# Nanobody substitutions against a Bacteroidota nucleotidyltransferase domain protein

The target was a polymerase beta nucleotidyltransferase domain-containing protein from Bacteroidota.

Target sequence, possibly a single domain: MKELRLDIKPRAHITRYVFGSAVYSDTPSDIDVAIIYDRQYVSVEDAIAYRRALVNEMRVLNSMMIDAILLSMEEEMEMAFLENAKYLAF

Starting nanobody, numbered sequentially along the chain: QVQLQESGGGLVQAGGSLRLSCAASGTIDSFYILGWYRQAPGKEREFVATIVGRTNTFYADSVKGRFTISRDNAKNTVYLQMNSLKPEDTAVYYCAVKSNKPGTPIYWGQGTQVTVSS

Co-folded model of the target and the binder:
Amino acid sequence: MKELRLDIKPRAHITRYVFGSAVYSDTPSDIDVAIIYDRQYVSVEDAIAYRRALVNEMRVLNSMMIDAILLSMEEEMEMAFLENAKYLAF
Amino acid sequence: QVQLQESGGGLVQAGGSLRLSCAASGTIDSFYILGWYRQAPGKEREFVATIVGRTNTFYADSVKGRFTISRDNAKNTVYLQMNSLKPEDTAVYYCAVKSNKPGTPIYWGQGTQVTVSS
């Protein structure tokens, strides 16, 4: 797995994961990130701001294209994509 | 608003193949998560396959190696190629999509029946 650089710390009720080629390759072409938030504790506006800050910092620090999706816990439960993907928390 | 229309279901013998299509309409500028799900009688709807972003595909273990999800961006259509079908694959198959725009809902199709006879 490629080592990712970032300074932004985990936040309560928001979890973040890398998936896709970055999990399997030392030289991925881009970084795919999933950000899951609990709507009971984090507003959608705060989750959007968190995603924006994370993507901007990661793009600059790693000089790579970052593709991020933002899902509530309910949305991930309904679609189950991450549960069926190989991913790493970071 | 996005409307989804599944097609391609039907009755097929075990070992056979089917190709499902899901045509999207509406104003989706891009699909970020596109998936197929299925629900057999008396069971909960379960994950089958998904495309996430440009190139990431994921499959349920029960279909891996037999099913292939793909998309045709020009037609706004998602496909599920189902090979080596088994009676256990009998279900109503649904497509679902989610854009990357905040606050948009998950859109679901109406479903298409797949029946695999032994």

Nothing was tested at the bench, and all structures and effects on binding were a model's predictions.

## CDR1 and CDR3 around target M79 and R51

Round 1 made the substitution I33->K in CDR1, and the result was expected to be a much weaker binder than the starting design. Binder I33 had rested against target I69, L71, M79 and F81, whereas the lysine variant could not be placed reliably on the target. A charge was probably too costly to bury among those hydrophobic side chains.

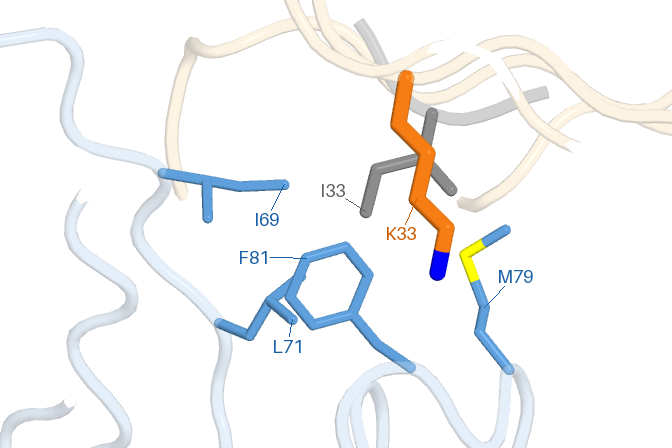
I33->K beside target I69, L71, M79 and F81, with the old side chain gray, the new one orange and target residues blue. Only one of the repeated predictions is pictured each time, with dashes for its possible hydrogen bonds; the text follows the consensus of the predictions, so the two can differ.

Round 2 paired V97->F with I106->D in CDR3, for what was expected to be a far weaker binder than the start. Binder V97 had only grazed target M79, and phenylalanine found no lasting contact. Binder I106 had lain against target E75, E78 and M79; aspartate kept M79 but brought a negative charge close to E78. Repulsion plausibly outweighed a new salt bridge from binder K98 to target E75, although the bulkier F97 may also have hurt.

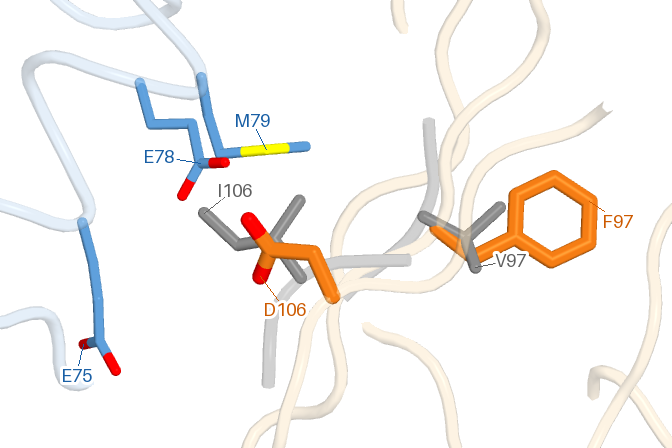
V97->F and I106->D with target E75, E78 and M79.

With N100->E in CDR3, round 3 was expected to bind about as well as the start, which remained the running best. Binder N100 had hydrogen-bonded to target R51 and the A68 backbone and touched I69. Glutamate merely brushed R51, forming no salt bridge despite the opposite charges. The asparagine's bonds therefore seemed to add little net benefit.

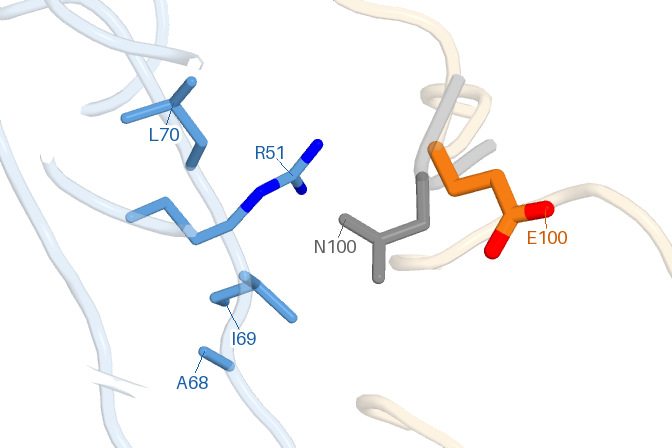
N100->E with target R51, A68, I69 and L70.

## The loops facing target F19 and the D67–L71 strand

In round 4, F58->D and Y59->I in CDR2 gave a design expected to be a much weaker binder. Binder F58 had contacted target F19, F81 and A85, while aspartate reached only A85, adding a hydrogen bond to its backbone. Position 59 had no stable contact before or after. Lost aromatic packing was the likeliest cause, though the substitutions were not separated.

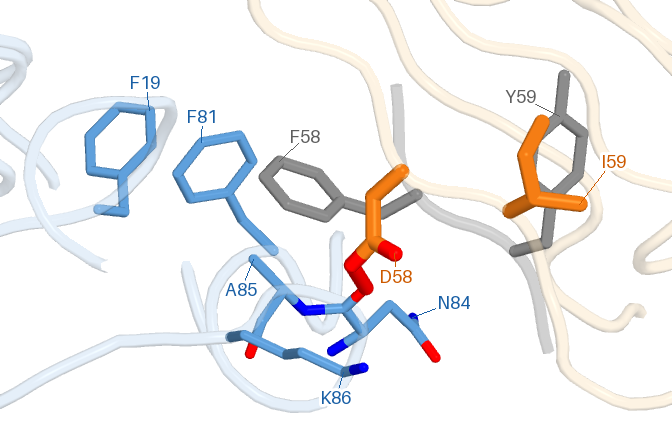
F58->D and Y59->I with target F19, F81, N84 and A85.

Round 5 tried Y32->R in CDR1, and predicted binding was essentially unchanged, so it was not kept. Arginine preserved the tyrosine's contact with target I69 and added a salt bridge to D67, while binder N100 lost touch with I69. The cost of stripping water from the charges may have cancelled the bridge's benefit.

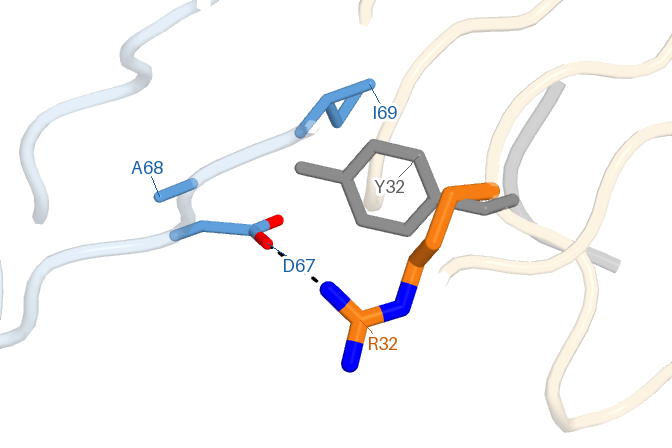
Y32->R with target D67, A68 and I69.

Round 6 combined A96->F and K98->R in CDR3, and a far weaker binder was expected. Binder A96 had lightly touched target M79, and K98 had lain along target L71 and M79. The variant had no dependable bound arrangement, so crowding by the larger side chains was only a guess.

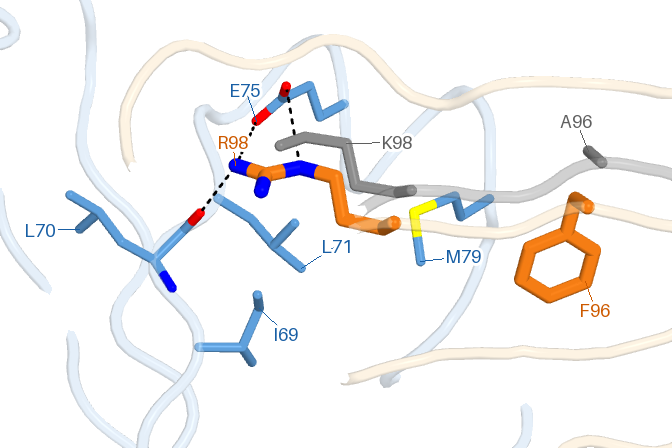
A96->F and K98->R with target L71, E75 and M79.

The round 7 design, carrying G53->L in CDR2, was expected to be a stronger binder and became the running best. Glycine had made no persistent contact, whereas leucine reached target F19, D32, D67 and I69. Filling that space apparently outweighed the loss of packing between binder Y32 and target I69, and between binder I33 and target F81.

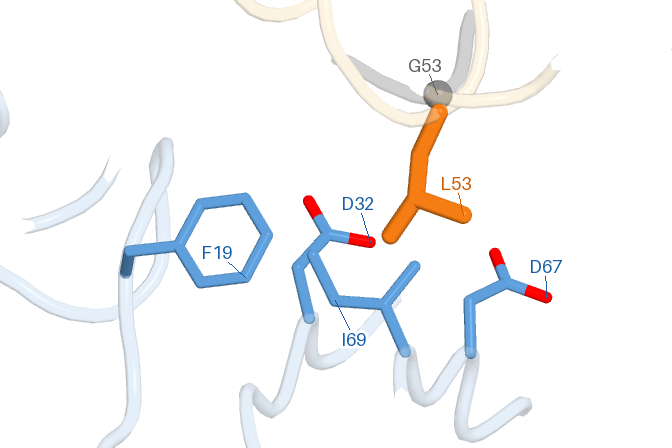
G53->L with target F19, D32, D67 and I69.

Round 8 changed the same position again with L53->F, which was expected to be a weaker binder than the leucine design. Phenylalanine touched the same target residues and A68 as well, so the contacts alone did not explain the decline. The rigid ring may have fitted less comfortably than a branched chain, and L53 stayed.

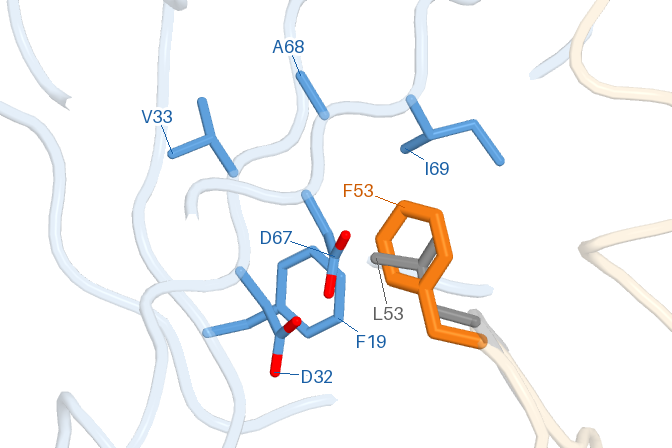
L53->F with target F19, D32, D67, A68 and I69.

## CDR1 and CDR3 by the helices bearing target I48 and E75

Round 9 introduced Y32->W in CDR1 and P102->L in CDR3. This design was expected to be a stronger binder, and both substitutions were carried forward. Binder Y32 had by then only skimmed target I69, while tryptophan covered R51, I69 and L70. Leucine kept the proline's contacts with target I48 and L70. Binder I33 regained target F81 and binder K98 formed a salt bridge with target E75, though binder N100 lost its hydrogen bonds to R51 and A68. Broader packing probably helped, but neither substitution could be credited alone.

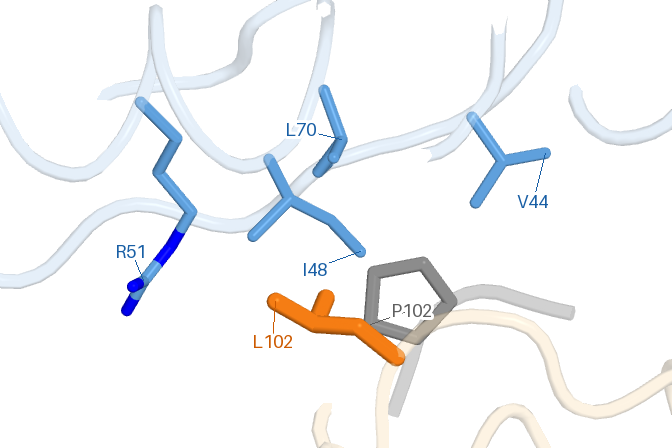
P102->L with target V44, I48, R51 and L70.

After K101->G in CDR3, the round 10 design was expected to be a weaker binder than the running best. Neither residue held a stable target contact, but binder I33 lost its packing against target F81. The effect was presumably indirect, perhaps through a more flexible loop.

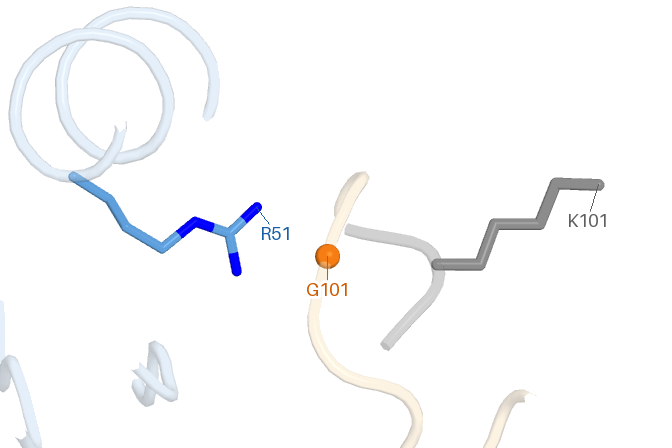
K101->G with target R51.

Round 11 made L102->I in CDR3, and the design was expected to be neither a stronger nor a weaker binder. Both isomers sat against target I48 and L70, although binder K98 lost contact with target M79. The patch appeared indifferent to where the side chain branched, and leucine was retained.

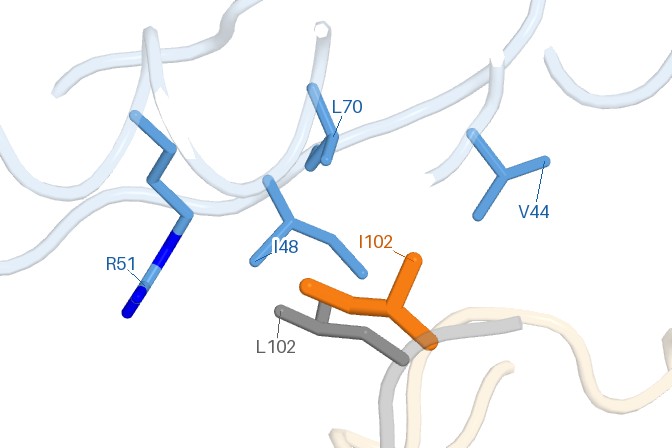
L102->I with target V44, I48, R51 and L70.

In round 12, K98->F in CDR3 was expected to yield a weaker binder. Lysine had lain against target L71 and M79 while forming a salt bridge with E75. Phenylalanine touched the same residues but could not pair with the charge. This suggested that the site suited lysine's combination of a hydrocarbon stem and a positive tip.

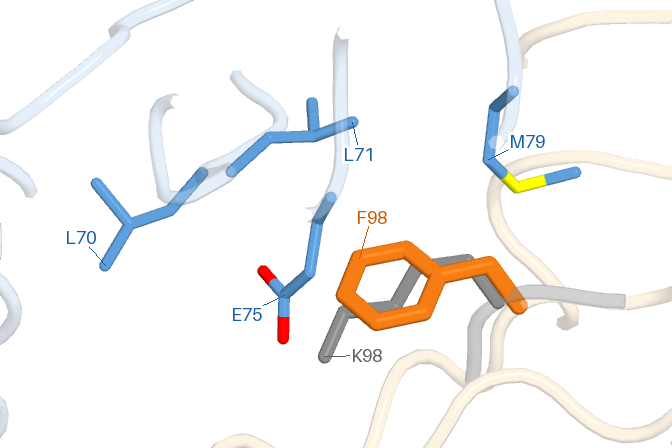
K98->F with target L71, E75 and M79.

## CDR2 near target F19 and F81

Round 13 tested F58->Y in CDR2. It was expected to be a stronger binder and took over as the running best. Tyrosine kept target F81 and A85, gave up F19 and gained N84. A ring with a polar edge may have better suited the neighbouring asparagine, though no new hydrogen bond appeared to account for the gain.

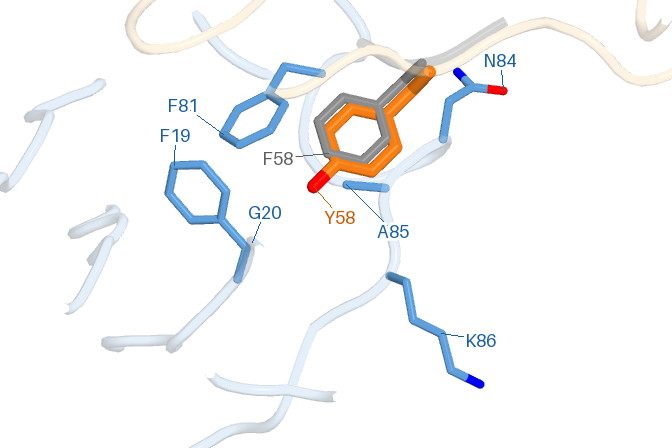
F58->Y with target F19, F81, N84 and A85.

For round 14, N56->Y in CDR2 left expected binding about level and was not adopted. Asparagine had touched target F19 and hydrogen-bonded to target D32. Tyrosine kept these interactions, added packing against target G20 and D32, and hydrogen-bonded to the side chain and backbone of S21. The extra bonds perhaps did little more than replace bonds to water.

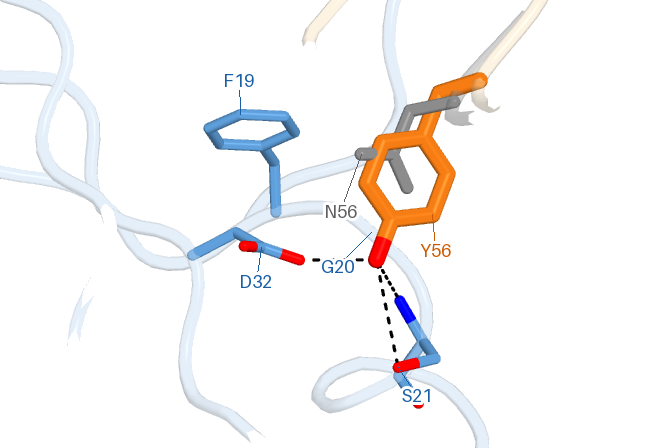
N56->Y with target F19, G20, S21 and D32.

## CDR1 and CDR3 along target I69–L71

Round 15 joined W32->D in CDR1 to K98->Y in CDR3, and the design was expected to be a much weaker binder than the running best. The binder's new aspartate kept target I69 but lost R51 and L70. Tyrosine retained target L71 and M79 and hydrogen-bonded to E75 and the L70 backbone, but the salt bridge was gone. Binder L102 also lost target L70, while binder N100 gained that contact and a hydrogen bond to R51. The new bonds apparently could not replace the tryptophan's surface and the lysine's charge.

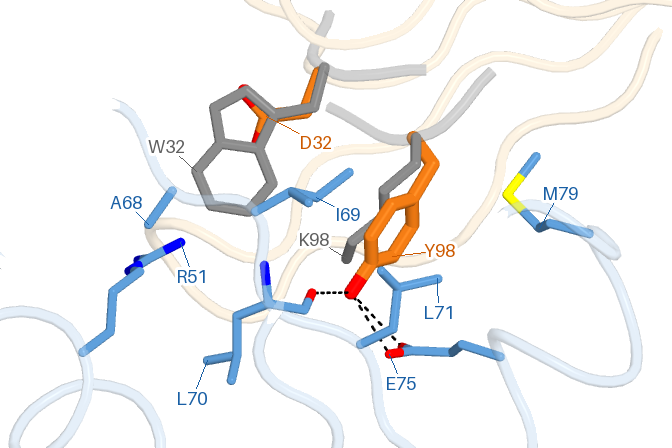
W32->D and K98->Y with target R51, I69, L70, L71, E75 and M79.

Round 16 paired W32->D with K98->H, for an expected weaker binder that left the running best unchanged. Aspartate again reached only target I69, and histidine touched L71, E75 and M79 without a salt bridge. Binder V52 gained target I69, but binder I33 and L102 lost target F81 and L70, respectively. The milder decline than in round 15 suggested that, alongside this aspartate, histidine was better tolerated than the larger tyrosine.

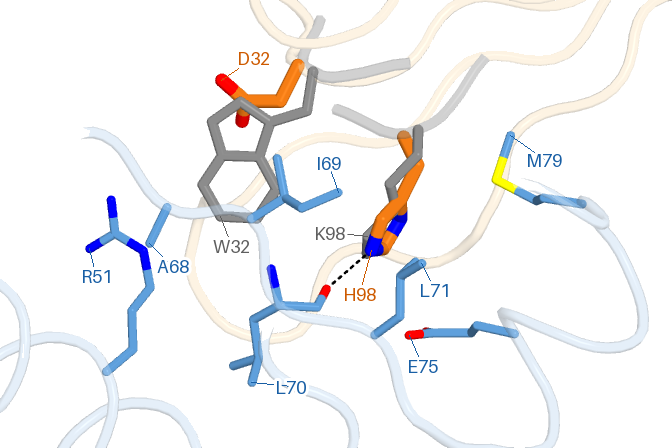
W32->D and K98->H with target R51, I69, L70, L71, E75 and M79.

## The whole interface

The best design came from round 13 and carried Y32->W, G53->L, F58->Y and P102->L. It was expected to be a far stronger binder than the start, and its interface was predicted with confidence.

Final sequence: QVQLQESGGGLVQAGGSLRLSCAASGTIDSFWILGWYRQAPGKEREFVATIVLRTNTYYADSVKGRFTISRDNAKNTVYLQMNSLKPEDTAVYYCAVKSNKLGTPIYWGQGTQVTVSS

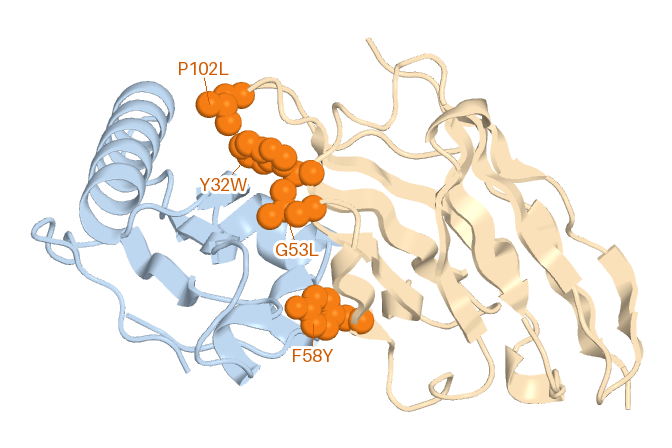
The final complex, with the target pale blue, the binder pale orange and side chains that differ from the start as orange spheres.

The predictions favored hydrophobic coverage of target F19, I69, L70, L71, M79 and F81. On the binder, that meant isoleucine at 33, leucine rather than glycine or phenylalanine at 53, and an aromatic ring, preferably tyrosine, at 58. Tryptophan at 32 was favored together with leucine or isoleucine at 102. Lysine was preferred at 98, beside target E75, and over glycine at 101. Binder I106 lay against the target's acidic helix, and Y37, F47, V52 and W108 also supported the interface but were never varied.

The predictions argued against a charge at 33 and a ring at 98. On the evidence of paired substitutions only, they also disfavored aspartate at 32, 58 or 106 and phenylalanine at 96 or 97. Extra polar contacts at 32 or 56 brought no predicted gain, so the modelled preference was for well-fitted packing, with a positive charge kept next to target E75.